User: The target is thioredoxin-dependent peroxiredoxin.

Target sequence: MLEKGMKAPEFVLKDKDGNEVSLSDFAGKKVVLYFYPKDSTPGCTKQACGFAGMYDEFIEMDVAVIGVSKDSSASHQRFAEKYNLPFILLSDPELIVIKAYDVWKEKKLYGKTGMGVVRTTYVIDENGIIEEVMPKVKTDTNAADVLNYLRKQQQT

Starting binder: QKNLSEKEKQVYAVGKLYYRLMQAEETGDEAAVKTISAQLEKEADEEAMDFFEDGLFTEEFFNL

Predicted starting complex, target first:
Amino acid sequence: MLEKGMKAPEFVLKDKDGNEVSLSDFAGKKVVLYFYPKDSTPGCTKQACGFAGMYDEFIEMDVAVIGVSKDSSASHQRFAEKYNLPFILLSDPELIVIKAYDVWKEKKLYGKTGMGVVRTTYVIDENGIIEEVMPKVKTDTNAADVLNYLRKQQQT
Amino acid sequence: QKNLSEKEKQVYAVGKLYYRLMQAEETGDEAAVKTISAQLEKEADEEAMDFFEDGLFTEEFFNL
């Protein structure tokens, strides 16, 4: 995993509409950047809907929410439409950004192994520096956990 | 199911449900999606679901 204090790797990826989006587009704002395995699956849907349900609170704090997966832009468009997802979904089918953020890892289940995306959420500060790393997040609590973290940061 | 532990048998059962869910999503069978999703929430180990959601189950996994 990348660590607190590291400069967040720059990226340029396409959103659900095929428009290029870069990390530097969000200079001056905090960014919640989360990585997930695959659109429209039960866990990934639960996680995305958690962020959607709290989206107004992130917007009130001037915080961008961005999800990244290896799915195509067309898949993201269907996913966002079906579940009314208001935040940005970026397509990384070549695993360039997924690998750069060190979330492409070996997974094991009862002696079977393969490579996959570790559900990880980074909070990137207004200057593009990683301020928090949440590895192996729970799909049902991740959005609330991030929001609680951000609220505590505002109190300090 | 072959010479599998009880836990391995449960993992295979979850994998079969996950496979049926993905087929229901592909065909647009929203009633099946709702039913199977609810069943997976009750029965699935989250680690197994994460493994399956990465597309890491194979014919060997289901045919063994």
């Amino acid at each position: 995993m990348l660590e607190k204090g590291m400069k967040a790797p720059e990226f340029v990826l396409k959103d659900k509409d095929g428009n290029e989006v870069s990390l530097s587009d969000f200079a001056g704002k905090k960014v919640v950047l989360y990585f997930y395995p695959k659109d429209s699956t039960p866990g990934c849907t639960k996680q995305a809907c958690g962020f959607a349900g709290m989206y107004d609170e992130f917007i009130e704090m001037d915080v961008a929410v961005i999800g990244v997966s290896k799915d195509s832009s067309a898949s993201h468009q269907r996913f966002a439409e079906k579940y009314n997802l208001p935040f940005i979904l970026l397509s990384d089918p070549e695993l360039i950004v997924i690998k750069a953020y060190d979330v492409w890892k070996e997974k094991k289940l009862y002696g079977k192994t393969g490579m996959g995306v570790v559900r990880t959420t980074y909070v990137i500060d207004e200057n593009g520096i990683i301020e928090e790393v949440m590895p192996k997040v729970k799909t049902d609590t991740n959005a609330a956990d991030v929001l609680n973290y951000l609220r505590k940061q505002q109190q300090t | 199911q072959k010479n599998l532990s009880e836990k391995e048998k449960q993992v295979y059962a979850v994998g079969k449900l996950y496979y049926r869910l993905m087929q229901a999503e592909e065909t647009g069978d929203e009633a099946a999606v709702k039913t199977i999703s609810a069943q997976l929430e009750k029965e699935a180990d989250e680690e197994a679901m994460d493994f399956f959601e990465d597309g890491l189950f194979t014919e060997e996994f289901f045919n063994l």

Expert: All structures and outcomes here come from a prediction model, and none has been tested experimentally.

User: The first trial makes Glu53→Leu in the binder's helix 3 and Phe61→Trp in helix 4. The start has no reliable placement, so neither has known contacts. Does association become less stable?

Expert: Yes, it is predicted to. The variant also finds no definite position, leaving no contacts to explain why. The start remains the incumbent.

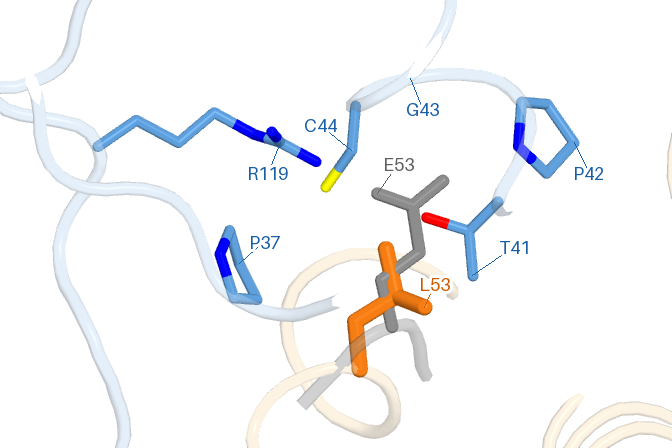
Binder mutation Glu53→Leu near target Thr41, Cys44 and Arg119, with the old side chain gray, the new one orange and target residues blue. These views use one predicted model apiece and draw its polar contacts as dashes; the text follows the consensus of the predictions, so the two can differ.

User: From that unplaced start, do Glu25→Gln in helix 1 and Glu53→Asp tighten or loosen the modelled complex?

Expert: They tighten it, giving a new incumbent with a definite pose. Gln25 grazes target Ser40. Asp53 nestles against target Pro37, Thr41 and Cys44, hydrogen-bonds to Thr41 and the Gly43 backbone, and forms a salt bridge with Arg119. That site seems suited to a carboxylate, though either mutation could be responsible.

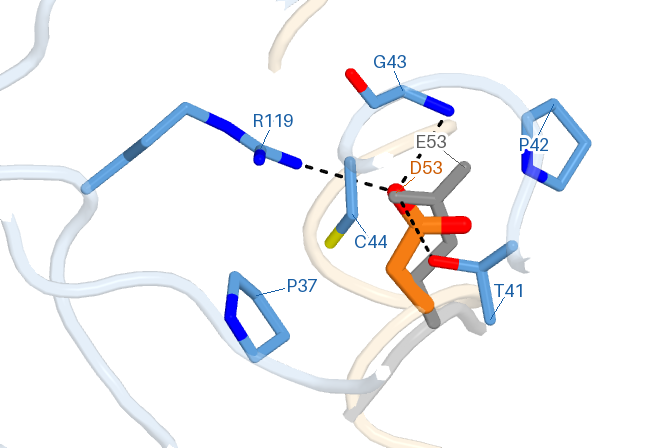
Glu53→Asp with target Pro37, Thr41, Gly43, Cys44 and Arg119.

User: Binder loop residue Phe57 lies against target Leu109 and Lys112, and Phe61 against Lys112. How do Phe57→Leu and Phe61→Val rate?

Expert: Neutral, most likely, so the incumbent stays. Neither replacement keeps a steady contact, suggesting that those rings contribute little.

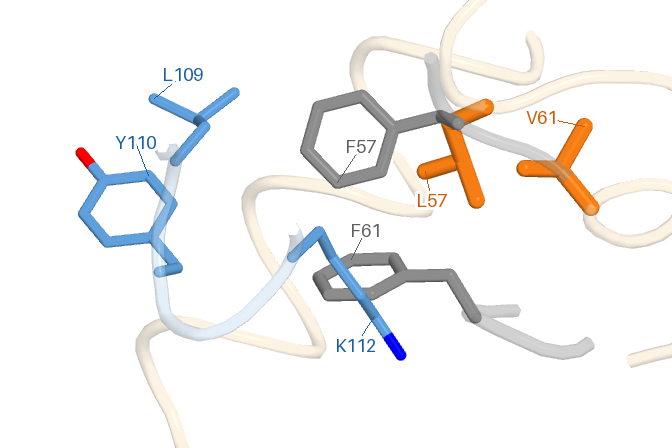
Phe57→Leu and Phe61→Val with target Leu109 and Lys112.

User: What's the verdict on Glu41→Met, Asp54→Trp and Phe61→Leu? Glu41, in helix 2, pairs with target Lys46. Asp54, in helix 3, touches target Pro37 and Gly116, pairs with Lys107 and hydrogen-bonds to the Val117 backbone.

Expert: Unfavourable, with far weaker predicted binding and no reliable pose. Tryptophan may be too bulky for Asp54's niche, but the other mutations could share the blame.

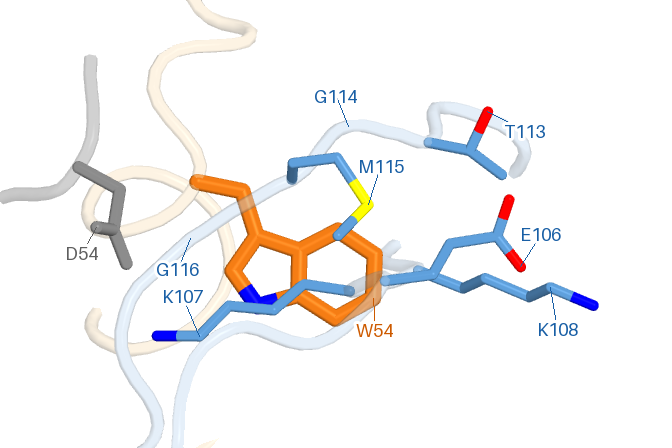
Asp54→Trp, overlaid on the earlier pose, with target Lys107, Met115 and Gly116.

User: Could Glu41→Asp with Phe51→Ala weaken the interaction? Glu41 reaches target Lys46, while Phe51, in helix 3, rests along target Lys107, Lys108, Leu109 and Lys112.

Expert: Yes, the prediction is weaker, and the placement becomes uncertain. Alanine presumably cannot cover that strand as a ring does, and the shorter acid may miss Lys46.

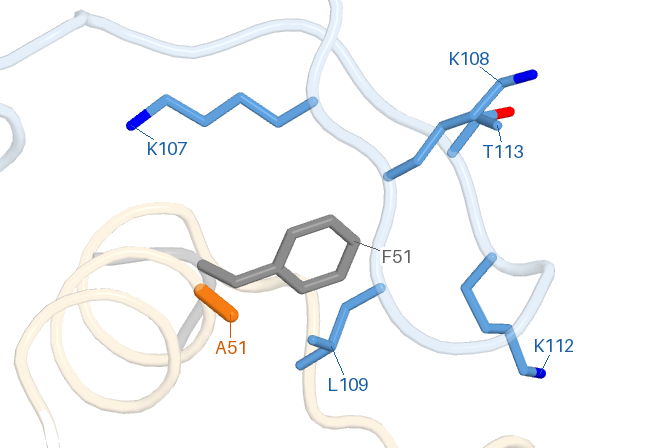
Phe51→Ala with target Lys107, Lys108, Leu109 and Lys112.

User: Hypothetically, would Glu47→Asp and Asp53→Glu make binding worse or better? Glu47, in helix 3, brushes target Leu109, and Asp53 bonds to target Thr41, Gly43 and Arg119.

Expert: Neither, by prediction, so the incumbent stands. Asp47 still brushes Leu109, and Glu53 keeps those polar partners. Either acid apparently serves, which hints that Gln25 helped establish the pose.

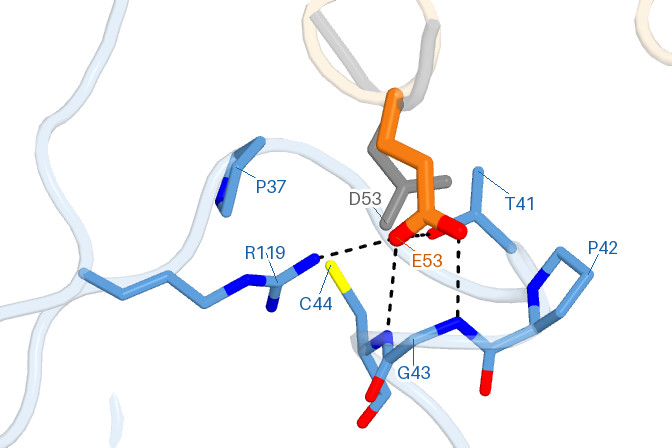
Asp53→Glu with target Thr41, Gly43, Cys44 and Arg119.

User: Glu41 and Asp54 form salt bridges with target Lys46 and Lys107. Do Glu41→Leu and Asp54→Asn make association less stable?

Expert: No, it is predicted to become more stable, and this is the new incumbent. Leu41 leans on target Pro42 and Lys46, while Asn54 keeps the Val117 backbone hydrogen bond. Binder Leu40 and Met49 gain contact with target Pro42 and Gly43, and binder Glu30 pairs with target Lys82. Added nonpolar contact plausibly outweighs the lost bridges.

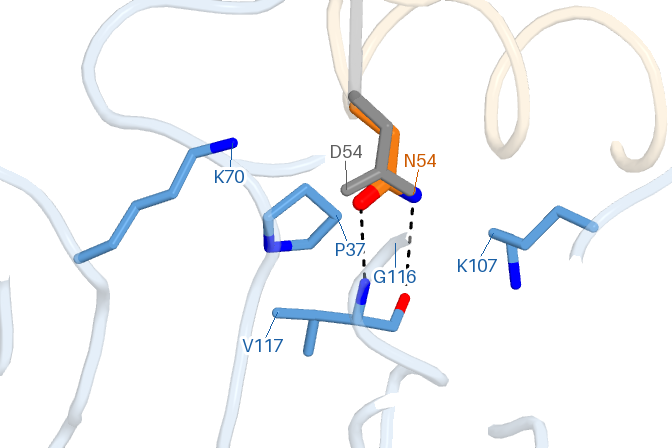
Asp54→Asn with target Pro37, Lys107, Gly116 and Val117.

User: Tyr18, in helix 1, rests on target Pro42. Does Tyr18→Trp tighten or loosen the complex?

Expert: It loosens the modelled complex. Tryptophan reaches target Thr41 as well as Pro42, so lost contact isn't the explanation. The larger ring may fit less comfortably.

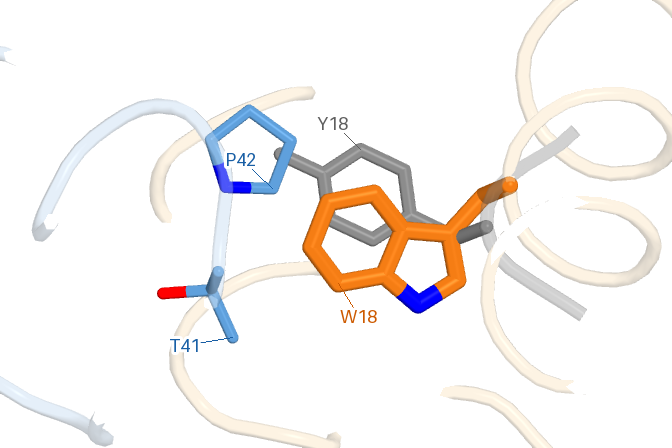
Tyr18→Trp with target Thr41 and Pro42.

User: How do Gln25→Met, Asp53→Glu and Leu56→Val rate? Gln25 now hydrogen-bonds to target Ser40's backbone, Asp53 holds its polar site, and loop residue Leu56 touches target Lys107 and Gly114.

Expert: Harmful to predicted binding, most likely. Met25 touches Ser40 without the hydrogen bond, and Val56 loses Lys107. Glu53 keeps its polar partners and was tolerated earlier, so the other mutations are likelier causes.

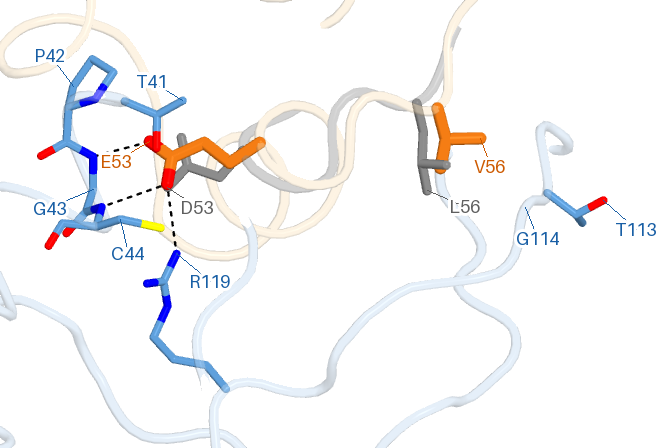
Asp53→Glu and Leu56→Val with target Thr41, Gly114 and Arg119.

User: Asn54 sits among target Pro37, Lys107 and Gly116 and bonds to Val117's backbone. What's the verdict on Asn54→Met?

Expert: Unfavourable, with much weaker predicted binding. Methionine touches Pro37, Lys107 and Gly116 but loses the hydrogen bond, and binder Asp53 loses its bond to target Cys44's backbone. With this mutation isolated, the likely lesson is that the site needs a compact polar group.

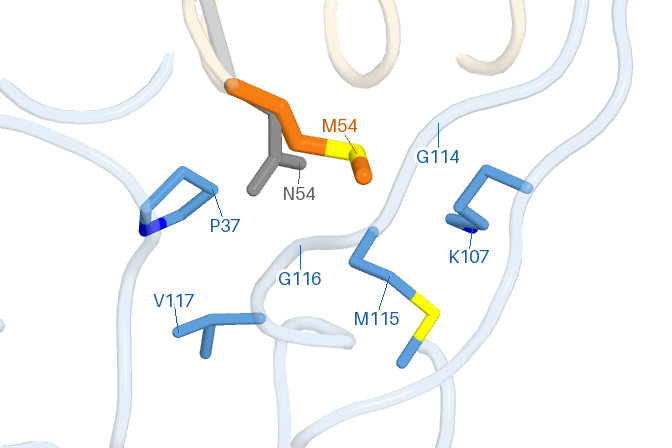
Asn54→Met with target Pro37, Lys107, Gly116 and Val117.

User: Lys7, early in helix 1, contacts target Tyr110. Could Lys7→Pro weaken the interaction?

Expert: Unlikely; it is predicted to stay similar, and the incumbent remains. Proline also meets Tyr110, so the charge seems unnecessary, and helices often tolerate proline near their start.

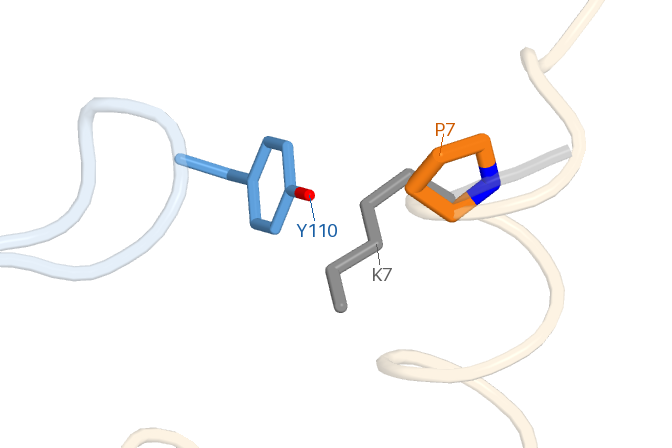
Lys7→Pro with target Tyr110.

User: Ala48, in helix 3, skims target Leu109, and Phe57 now has no lasting contact. Would Ala48→Thr and Phe57→Pro make binding worse or better?

Expert: Neither, in the model, so they aren't kept. Thr48 meets Leu109 more fully while binder Phe52 loses it, perhaps an even trade. Pro57 stays clear of the target.

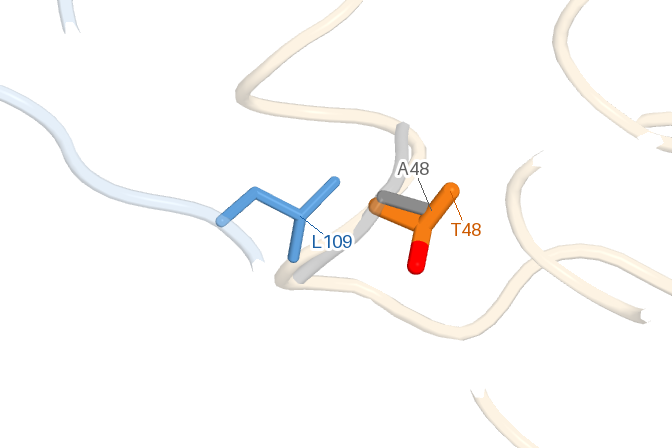
Ala48→Thr with target Leu109.

User: Do Lys7→Leu, Ser37→Ala and Leu41→Ile make association less stable? Lys7 touches target Tyr110, Ser37 in helix 2 grazes target Pro42, and Leu41 covers Pro42 and Lys46.

Expert: Yes, predicted stability falls. Leu7 keeps Tyr110, but Ala37 loses contact and Ile41 only skims its partners. A looser fit around Pro42 is the probable cause.

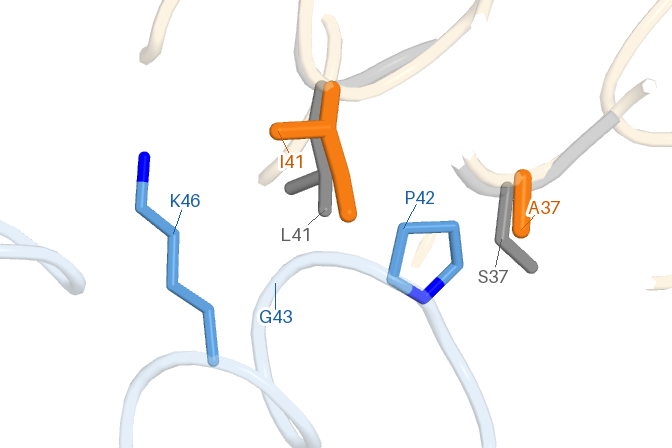
Leu41→Ile and Ser37→Ala with target Pro42 and Lys46.

User: Leu40, in helix 2, also touches target Pro42. Does Leu40→Ile tighten or loosen the complex?

Expert: It tightens the modelled complex and becomes the incumbent. Ile40 still touches Pro42, while binder Met49 shifts from Pro42 to target Thr139. Subtle repacking may help, but the contacts offer no clear explanation.

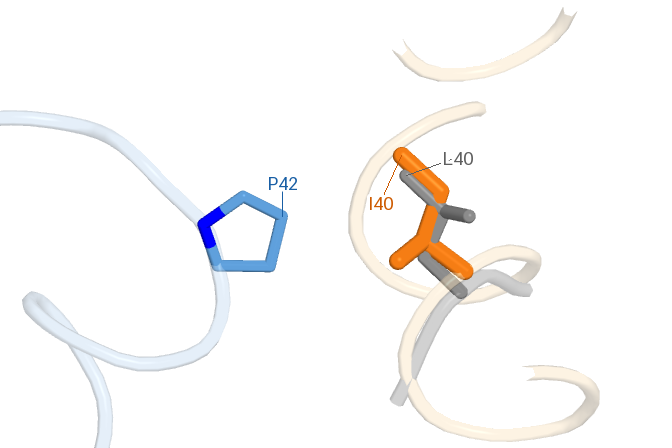
Leu40→Ile with target Pro42.

User: Asp50, in helix 3, pairs with target Lys107, and Phe61 touches target Lys112. How do Asp50→Trp and Phe61→Ile rate?

Expert: Most likely harmful, by prediction. Trp50 contacts target Lys107, Gly116 and Val117, even bonding to Val117's backbone, and Ile61 keeps Lys112. But the salt bridge goes, and binder Glu47 and Met49 lose contacts. An acid probably suits this basic neighbourhood better than bulk does.

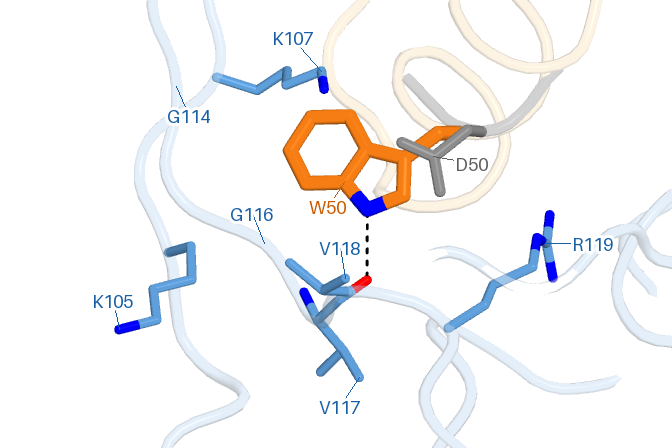
Asp50→Trp with target Lys107, Gly116, Val117 and Arg119.

User: What's the verdict on Phe51→Glu with Asp53→Thr? Phe51 lines the target strand around Leu109, and Asp53 bonds to target Thr41, Gly43, Cys44 and Arg119.

Expert: Unfavourable: predicted binding is far weaker, with no dependable pose. Glutamate lacks the ring's nonpolar surface and threonine lacks the charge for Arg119, though their effects can't be separated.

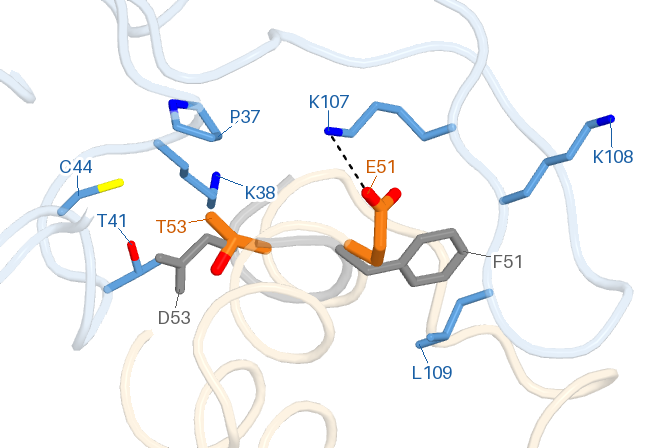
Phe51→Glu and Asp53→Thr with target Thr41, Cys44, Lys107 and Leu109.

User: Could Ser37→Met, Glu46→Gln and Phe62→Tyr weaken the interaction? Ser37 grazes target Pro42. Glu46, in helix 3, touches target Lys138 and bonds to Thr139, close to Asp140. Phe62, in helix 4, has no steady contact.

Expert: Unlikely; they are predicted to strengthen it, and all enter the incumbent. Met37 settles against target Ser40 and Thr41. Gln46 adds a bond to Thr139's backbone and removes the like charge near Asp140. Tyr62 makes no steady contact, and binder Asp50 switches from target Lys107 to Arg119. Better packing and less repulsion are both plausible reasons.

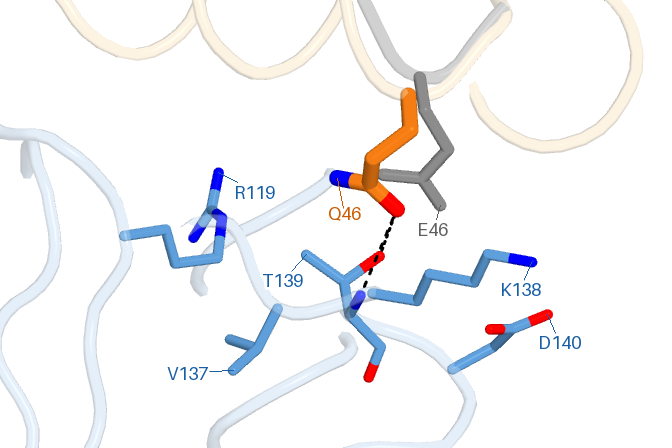
Glu46→Gln with target Lys138, Thr139 and Asp140.

User: Glu60, in helix 4, forms a salt bridge with target Lys112. Would Glu60→Ser make binding worse or better?

Expert: Neither, in the prediction, so the incumbent holds. Serine hydrogen-bonds to Lys112, and binder Leu56 gains target Met115, apparently making up for the bridge.

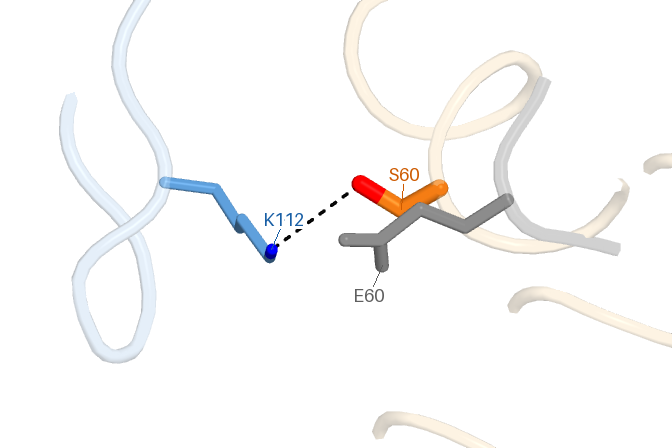
Glu60→Ser with target Lys112.

User: Met37 lies against target Ser40 and Thr41, and Leu41 against Pro42 and Lys46. Do Met37→Lys and Leu41→Ser make association less stable?

Expert: Yes, far less stable by prediction, and the placement is no longer reliable. Charged and small polar side chains probably cannot replace the nonpolar cover around Pro42.

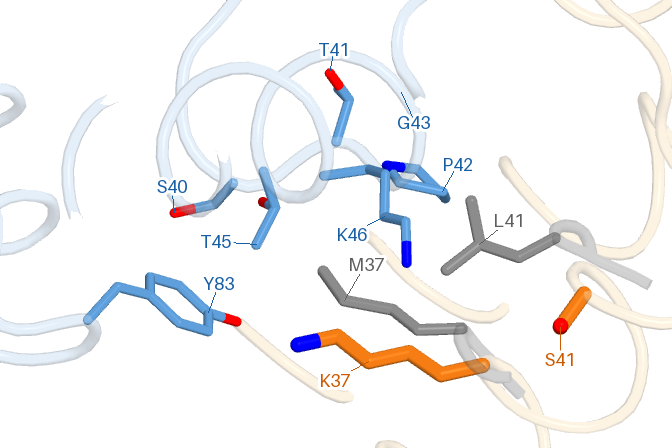
Met37→Lys and Leu41→Ser, overlaid on the earlier pose, with target Ser40, Thr41, Pro42 and Lys46.

User: Which design is best overall?

Expert: The incumbent carrying Glu25→Gln, Ser37→Met, Leu40→Ile, Glu41→Leu, Glu46→Gln, Glu53→Asp, Asp54→Asn and Phe62→Tyr. It is predicted to bind far better than the start, with a confidently modelled interface.

Its sequence: QKNLSEKEKQVYAVGKLYYRLMQAQETGDEAAVKTIMAQILKEADQEAMDFFDNGLFTEEFYNL

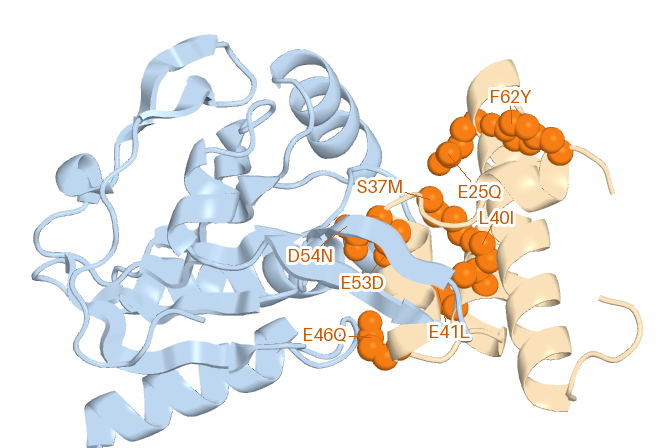
The final complex, with the target pale blue, the binder pale orange and side chains that differ from the start as orange spheres.

User: What does this target want from a binder?

Expert: The predictions favor a polar core in helix 3: an acid at binder position 53 for target Thr41, the Gly43 and Cys44 backbone and Arg119, and a compact hydrogen bonder such as Asn54 for target Val117's backbone. Binder Asp50 supplies another acid near target Lys107 and Arg119.

On either side they favor nonpolar contact. Binder Tyr18, Leu21, Ile40 and Leu41 surround target Pro42, with binder Met37 alongside, while binder Phe51 covers the target strand around Leu109. At the edges, neutral amides appear to fit: binder Gln25 for target Ser40, and binder Gln46 for target Thr139, beside the acidic Asp140.

Binder positions 7, 57 and 60 look tolerant. The predictions argue against methionine at 54 and tryptophan at 18. Less directly, since the mutations came in groups, they argue against tryptophan at 50 or 54, losing the ring at 51 or the acid at 53, and replacing Met37 and Leu41 with polar residues.